Designing a minibinder against a Rhodobacterales transthyretin/hydroxyisourate hydrolase domain-containing protein

Target sequence: MAQITTHTLNSLDGTHASNVEVKLSLHGTEIFSGATDEGGRLKFDIDISSYQSTDEFFLSFGIGKLFGLKKKNKSGVKINYAALSFQMPDKDGQYHIPVIMSPNGCSFWWSG

Starting binder sequence: MELLEHRVYREGEEATVFLIVRYRGRRYRAVVHIDRSREPFTIFLHLEDADTDAFITEVLVKLPESVRINAAAEALVRLAREIAEEALRRH

Co-folded model of the target and the binder:
């Protein structure tokens, strides 16, 4: 089984971002849904043995409520999700995708 | 550069350092994530204007590879590494 891990961080208050909605989908179909724990962490295993190595998975993070009381945005866009698309060619691979969530930005990074 | 506030979270070979600094009359928020639990070892810098919340930049460094980044970013990374090392000694 492939393992996906993440670590969500809130730059504004200098904490882990807990209870951030995390969803994994393929071709528009949700195959996992969960949320980060009190330490801003989520780890889940997914059986992808029936998918092709070139299939593009879509991982989304629910960011819409993290900064809902922001008073500086006079006419700004409301961003509800931050997401990325990636491939998991190793069906037993470990994929770590941390994220920093900020009032006017979101940063993903990976090492592999 | 003047350090105003910091907070460090350390879990094994990972550390996250939150910084508020003053530089050239402006306040900045930085998040520096240091990860030695996975190879390649990484340092990730996320930088914002602390007064306007504007995003400024982000930098990923994969160790031992040296990358050229501006002097202010290098100073923030160095400061965060020092803070993270000190937190480790305070077991």
């Amino acid at each position: 089984m492939a393992q996906i891990t993440t670590h969500t961080l809130n730059s504004l208050d200098g904490t882990h971002a807990s209870n951030v909605e995390v969803k994994l989908s393929l071709h528009g179909t949700e195959i996992f849904s969960g949320a980060t724990d009190e330490g801003g962490r989520l780890k889940f295993d997914i059986d992808i043995s029936s998918y092709q190595s070139t299939d593009e998975f879509f991982l989304s993070f629910g960011i819409g409520k993290l900064f809902g009381l922001k008073k500086k945005n006079k006419s700004g866009v409301k961003i509800n999700y931050a997401a990325l698309s990636f491939q998991m060619p190793d069906k037993d691979g470990q994929y770590h995708i941390p994220v920093i969530m900020s009032p006017n930005g979101c940063s993903f990074w990976w090492s592999g | 550069m003047e350090l105003l506030e910091h907070r460090v979270y350390r879990e094994g070979e990972e550390a996250t350092v939150f910084l508020i600094v003053r530089y050239r009359g402006r306040r900045y928020r930085a998040v520096v994530h240091i990860d030695r639990s996975r190879e390649p070892f990484t340092i990730f810098l996320h930088l914002e204007d602390a007064d306007t919340d504007a995003f400024i930049t982000e930098v990923l460094v994969k160790l031992p590879e040296s990358v050229r980044i501006n002097a202010a970013a290098e100073a923030l990374v160095r400061l965060a590494r020092e803070i993270a090392e000190e937190a480790l000694r305070r077991h």

Every structure and every effect on binding described here is predicted by computation, not measured.

1. What happens when the starting binder takes Arg29 to Val in strand 3 and Arg38 to Tyr in a loop? Predicted affinity decreases, and the starting design remains the reference. Arg29 lies against target Leu12 and Arg38 against target His96. The variant cannot be placed reliably on the target, and either mutation could be responsible.

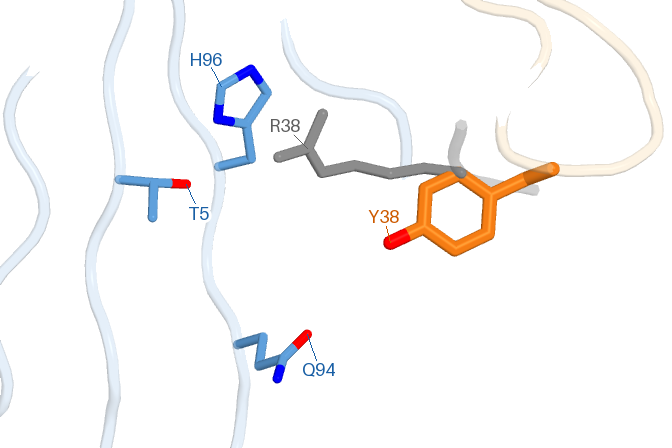
Arg38 to Tyr near target Thr5, Gln94 and His96, with the variant overlaid on the earlier pose, the old side chain gray, the new one orange and target residues blue. Throughout, dashed lines are the polar contacts of just the one model drawn; a bond that most other predictions lack is treated as absent in the text.

2. How does the binder fare with Phe44 to Met and Glu48 to Asp, both in strand 4? The pair is expected to enhance affinity and becomes the reference. Phe44 rests on target Ile100, Ser107 and Trp109, while the flexible methionine keeps Ser107 and Trp109. Glu48 hydrogen-bonds to target Ser11 and Ser102, which the shorter aspartate only grazes. Elsewhere, binder Tyr9 moves its hydrogen bond from the target's Gly14 backbone to that of Asp13, and binder Phe18 gains packing on target Leu12. The binder may settle better overall, but neither mutation can be credited alone.

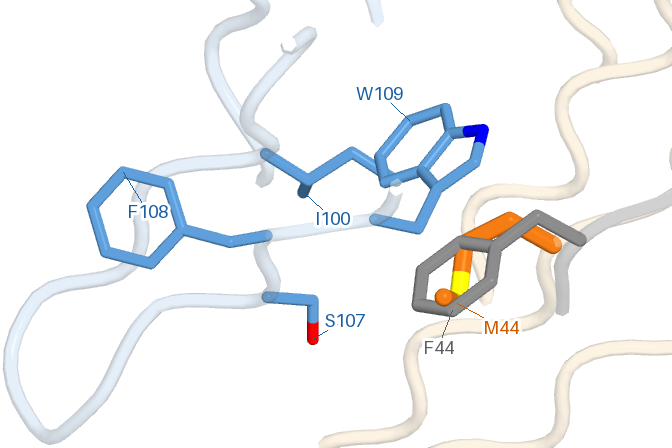
Phe44 to Met beside target Ile100, Ser107, Phe108 and Trp109.

3. What follows from Glu11 to Ile in strand 1 and Phe18 to Asn in strand 2? Predicted affinity decreases sharply, so the reference stays. Glu11 forms a salt bridge with target Arg41, and Phe18 covers target Leu12, Asp13 and Gly14. No dependable binding mode emerges for the variant, plausibly because isoleucine has no charge and asparagine lacks the ring's broad surface.

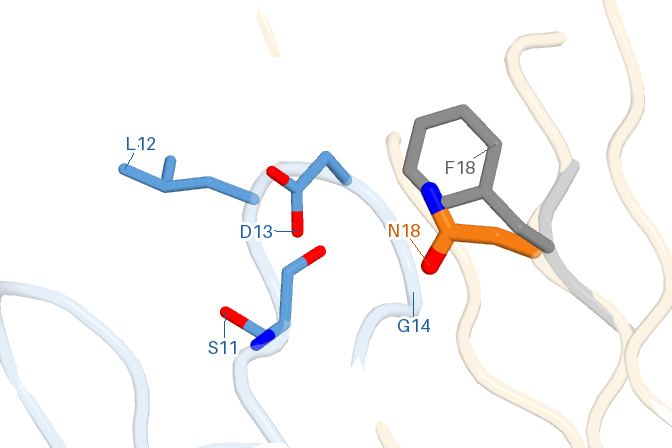
Phe18 to Asn beside target Ser11, Leu12, Asp13 and Gly14.

4. What do the loop mutations Pro40 to Ala and Asp53 to Val do? They are expected to reduce affinity greatly and are dropped. Pro40 touches target Ser111, while Asp53 sits against target Pro103 and hydrogen-bonds through its backbone to target Asn104. The variant's placement is uncertain. Removing a rigid proline or adding a branched valine could reshape these loops.

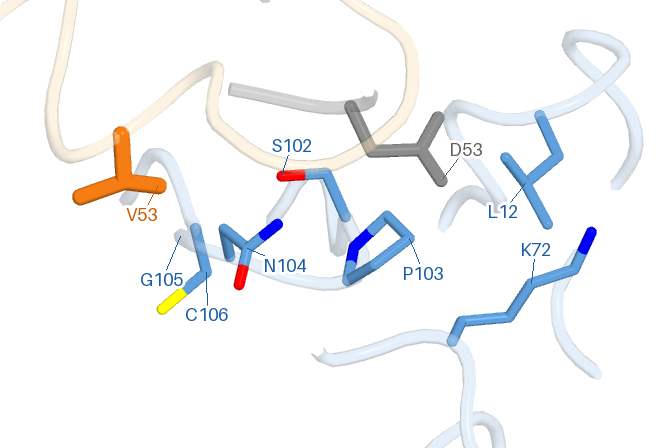
Asp53 to Val near target Pro103 and Asn104, with the variant overlaid on the earlier pose.

5. What is the effect of Asn70 to Asp, in a loop? Predicted affinity increases, and this variant becomes the reference. Neither side chain makes lasting contact with the target. Binder Glu14 gains a hydrogen bond to target His7, while binder Arg38 loses one to target His96. The added negative charge may act indirectly, but the contacts do not explain the gain.

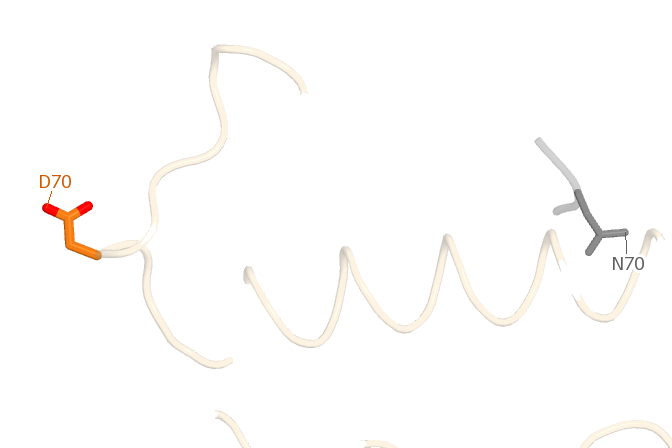
Asn70 to Asp, with the old binder overlaid on the new pose and no target residue close enough to draw.

6. What comes of Arg29 to Lys in strand 3 with His46 to Glu in strand 4? A large decrease in affinity is predicted, and the reference is kept. Arg29 hydrogen-bonds to the target's Ser11 backbone and lies on Leu12. His46 nestles among target Ile100, Ser102, Cys106 and Ser107, hydrogen-bonding to the serines. The variant finds no convincing pose. Glutamate may suit this uncharged patch poorly, though the loss of arginine could also matter.

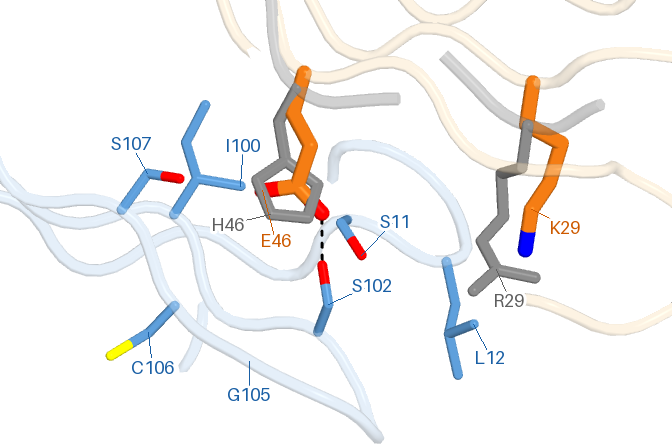
His46 to Glu and Arg29 to Lys near target Ser11, Leu12, Ile100, Ser102 and Ser107.

7. How does Glu58 to Leu, in strand 5, affect the binder? It is expected to reduce affinity sharply and is not retained. Glu58 lies against target Ser107 and hydrogen-bonds to it, whereas the leucine variant has no trustworthy placement. Leucine's side chain cannot hydrogen-bond, suggesting that the serine needs a polar partner.

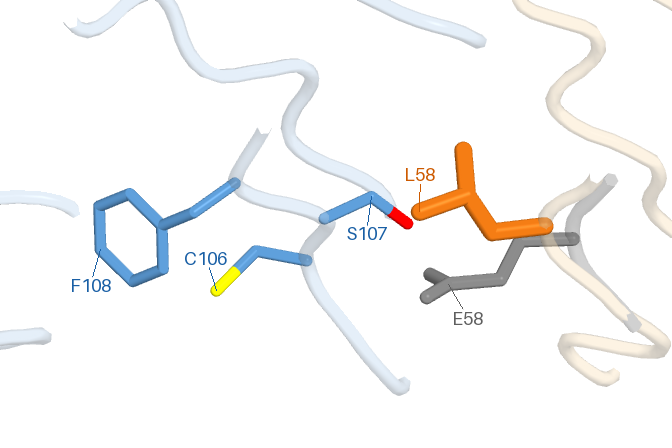
Glu58 to Leu beside target Cys106, Ser107 and Phe108.

8. What does Ile83 to Leu do in the helix? Predicted affinity decreases, leaving the reference in place. Neither residue engages the target steadily. Binder Arg38 regains its hydrogen bond to target His96, and binder Glu14 loses its bond to target His7. Altered packing within the binder is possible, but the contacts offer no clear cause.

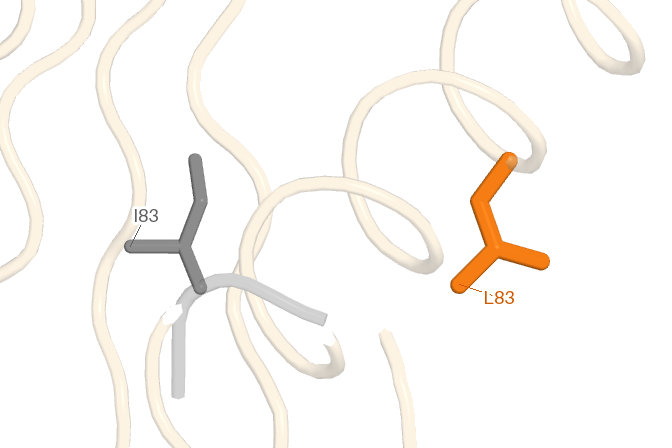
Ile83 to Leu, with the old binder overlaid on the new pose and no target residue within drawing range.

9. What results from Asp53 to Leu in a loop together with Glu58 to Leu in strand 5? Predicted affinity falls steeply, and the pair is discarded. The original residues meet target Pro103 and Asn104, and target Ser107, respectively, but the variant's position is unresolved. Leu58 alone gives a large predicted loss in trial 7, so this says little about Leu53.

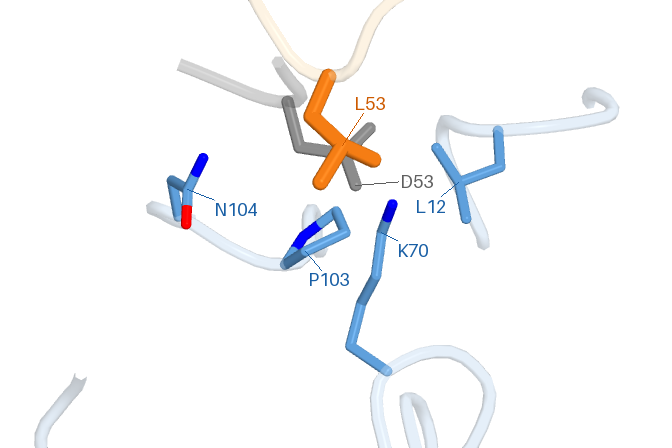
Asp53 to Leu near target Leu12, Lys70, Pro103 and Asn104.

10. How do Tyr9 to Arg in strand 1 and Phe18 to Ser in strand 2 fare? They are expected to reduce affinity greatly, so the reference holds. Tyr9 hydrogen-bonds to the target's Asp13 backbone and covers Gly14 and Thr15, which arginine merely brushes. Ser18 hydrogen-bonds to the target's Asp13 and Gly14 backbone but loses Phe18's packing on Leu12 and Gly14. The new bonds apparently cannot compensate for removing the rings from this loop.

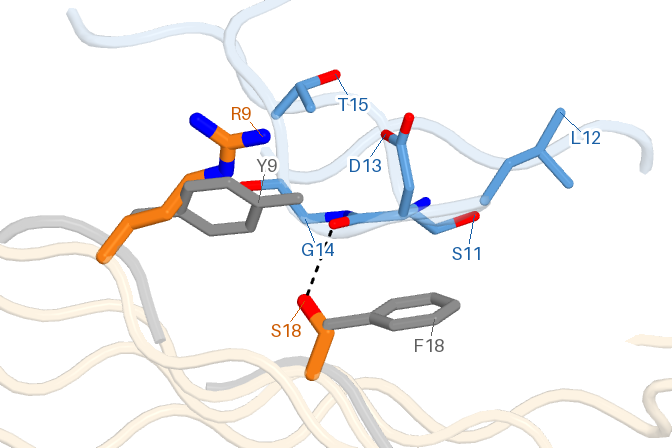
Phe18 to Ser and Tyr9 to Arg along the target loop from Ser11 to Thr15.

11. What happens with Arg78 to Glu, in the helix? Predicted affinity is essentially unchanged, and the reference keeps Arg78. Neither side chain has a persistent target contact, which probably explains why reversing the charge is tolerated.

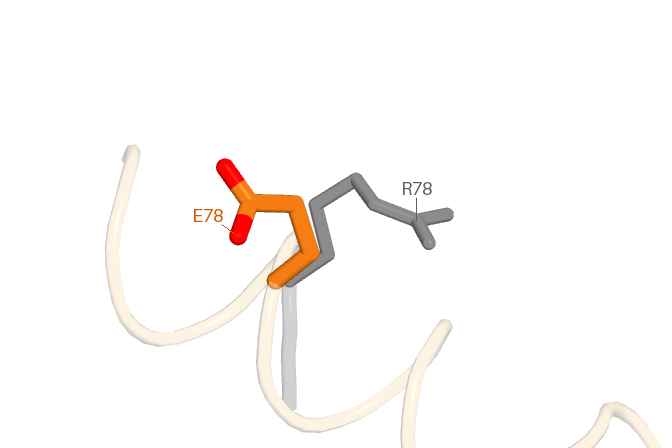
Arg78 to Glu, with no target residue near enough to show.

12. What follows from the loop mutations Glu39 to Arg and Phe55 to Tyr? Predicted affinity increases, making this the new reference. Residue 39 skims target Ser111 before and after. Phe55 lightly touches target Asn104 and Ser107, and tyrosine only Asn104. Elsewhere, binder Thr42 gains packing on target Trp109, while binder Lys62 and Arg38 gain hydrogen bonds to the target's Trp110 backbone and His96, respectively. Binder Glu14 loses its bond to target His7. The benefit seems indirect and cannot be assigned to either mutation.

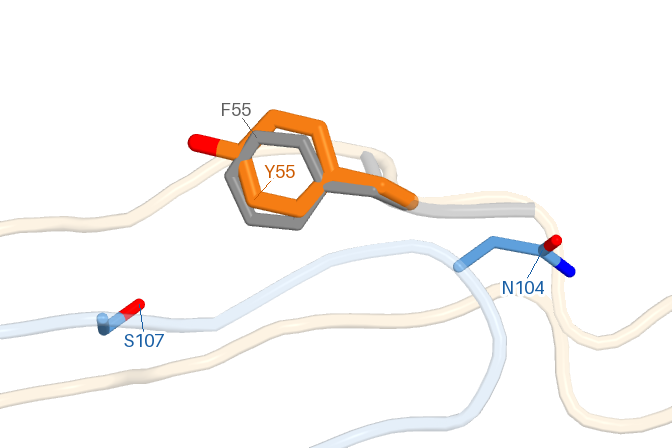
Phe55 to Tyr beside target Asn104 and Ser107.

13. What do Ala54 to Ser and Glu65 to Gly, both in loops, bring? The pair is expected to reduce affinity and is set aside. Alanine and serine alike only graze target Asn104, and residue 65 has no steady target contact in either form. Packing is lost between binder Pro40 and target Ser111, and between binder His46 and target Ser102. Glycine may loosen its loop, but its effect is not isolated.

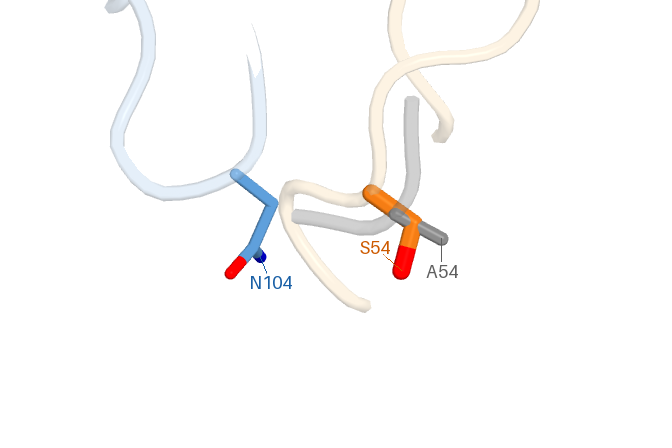
Ala54 to Ser beside target Asn104.

14. How does the binder respond to Tyr9 to Asn in strand 1 and Glu58 to Ser in strand 5? Predicted affinity decreases sharply, and the reference stands. Ser58 preserves the hydrogen bond to target Ser107, but Asn9 loses tyrosine's hold on target Asp13, Gly14 and Thr15. Binder Thr16 also slips off target Leu9 and Gly14, and binder Phe18 off target Leu12. Despite new hydrogen bonds elsewhere, the pattern suggests that the tyrosine helps seat this edge of the binder.

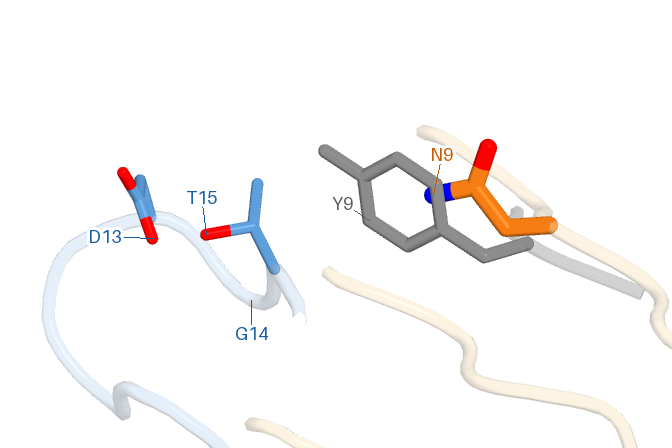
Tyr9 to Asn beside target Asp13, Gly14 and Thr15.

15. What is the effect of Phe41 to Arg, in the binder's strand 4? It is expected to reduce affinity greatly and is not adopted. Neither residue contacts the target consistently, yet binder Thr42 loses its packing on target Trp109, and binder Lys62 its hydrogen bond to the target's Trp110 backbone. The phenylalanine may support the local fold in a way a charged side chain cannot.

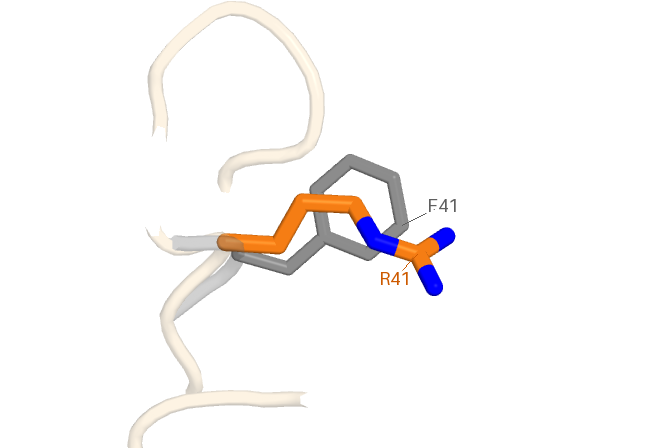
Binder Phe41 to Arg, with no target residue close enough to draw.

16. What does Glu11 to Leu do in strand 1? Predicted affinity drops steeply, so the reference retains Glu11. The salt bridge to target Arg41 disappears, leucine finds no stable contact in its place, and binder Pro40 leaves target Ser111. This single mutation points to the importance of the charge pair, consistent with Ile11 in trial 3.

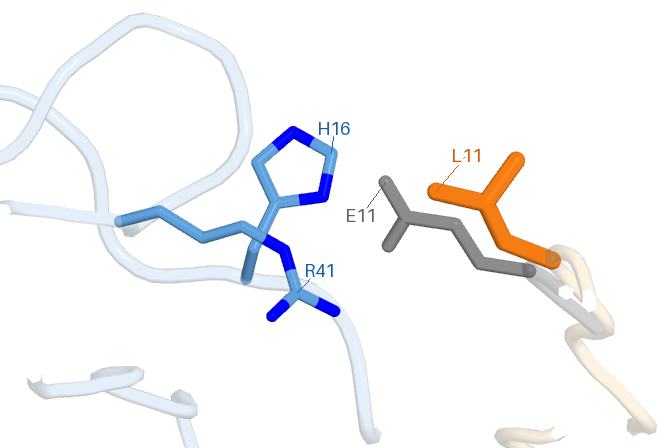
Glu11 to Leu near target His16 and Arg41.

17. What comes of Thr52 to Asp and Ala54 to Ser, in the same loop? Predicted affinity decreases, and neither is carried forward. Both positions remain at the fringe of target Asn104. Binder Glu14 and Asp48 gain hydrogen bonds to target His7 and Ser102, respectively, but binder Thr42 and Lys62 lose their contacts with target Trp109 and Trp110. Those losses may outweigh the gains.

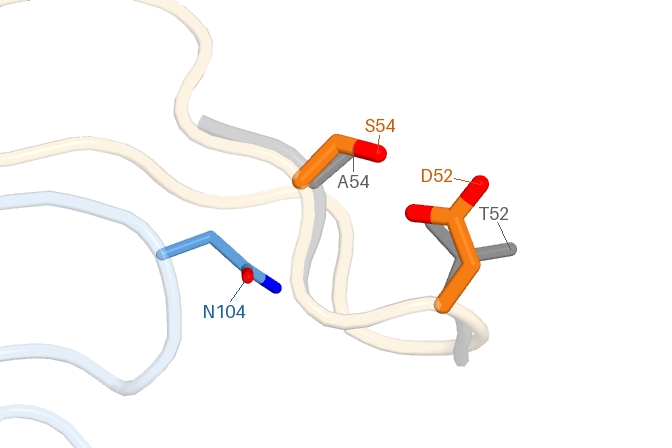
Thr52 to Asp and Ala54 to Ser beside target Asn104.

18. What happens when Ala54 to Ser in a loop joins Glu58 to Ser in strand 5? The combination is expected to reduce affinity, and the reference is unchanged. Ser54 hardly reaches target Asn104, like alanine, and Ser58 still hydrogen-bonds to target Ser107. Some contacts form elsewhere, but binder Thr16, Val31 and Thr42 lose packing on target Gly14, Ile100 and Trp109, respectively. Every variant with Ser54 has lower predicted affinity, though it is never tested alone.

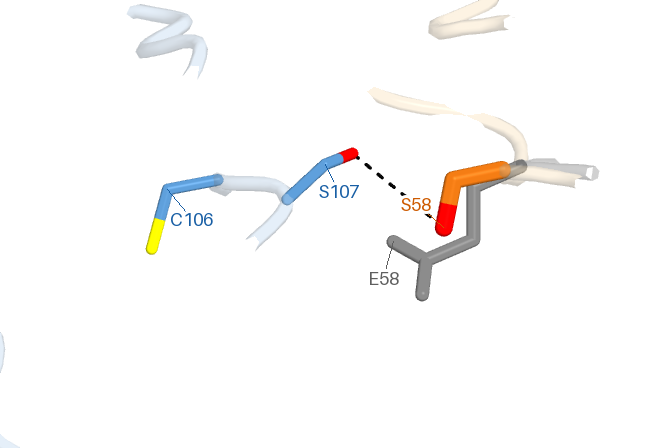
Glu58 to Ser beside target Cys106 and Ser107.

The best design is the reference from trial 12, with far higher predicted affinity than the start and a confidently modelled interface. It carries Glu39 to Arg, Phe44 to Met, Glu48 to Asp, Asn70 to Asp and Phe55 to Tyr.

Final binder sequence: MELLEHRVYREGEEATVFLIVRYRGRRYRAVVHIDRSRRPFTIMLHLDDADTDAYITEVLVKLPESVRIDAAAEALVRLAREIAEEALRRH

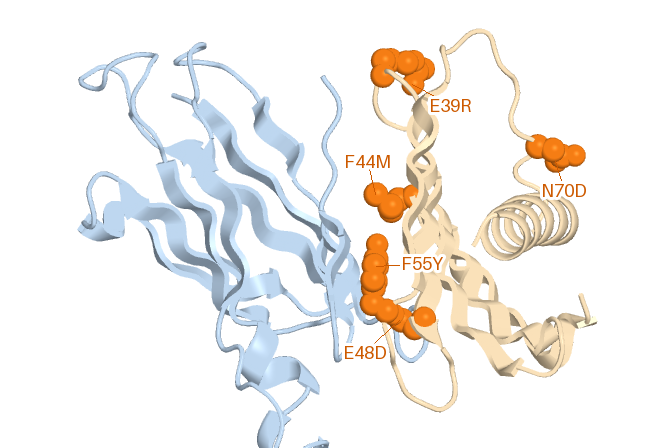
The final complex, with the target pale blue, the binder pale orange and side chains that differ from the start as orange spheres.

The predictions favor a binder that offers negative charge to target Arg41 and a polar partner to target Ser107. Binder Glu11 and Glu14 supply the former and Glu58 the latter, with single mutations supporting Glu11 and Glu58. Against the target loop from Leu12 to Thr15, they favor the aromatic rings of binder Tyr9 and Phe18, although these are changed only in pairs.

In the final model, binder His46 fits among target Ile100, Ser102, Cys106 and Ser107. Binder Arg29 and Asp48 hydrogen-bond to target Ser11, and binder Asp53 meets target Pro103 and Asn104. Target Trp109 is covered by binder His33, Thr42, Met44 and Leu60, suggesting a need for largely uncharged packing there.

The predictions disfavor leucine at binder positions 11 and 58 and, less certainly, removing the rings at 9, 18 and 46 or placing serine at 54. Away from the interface, they favor Asp70, Phe41 and Ile83, so a residue need not touch the target to matter.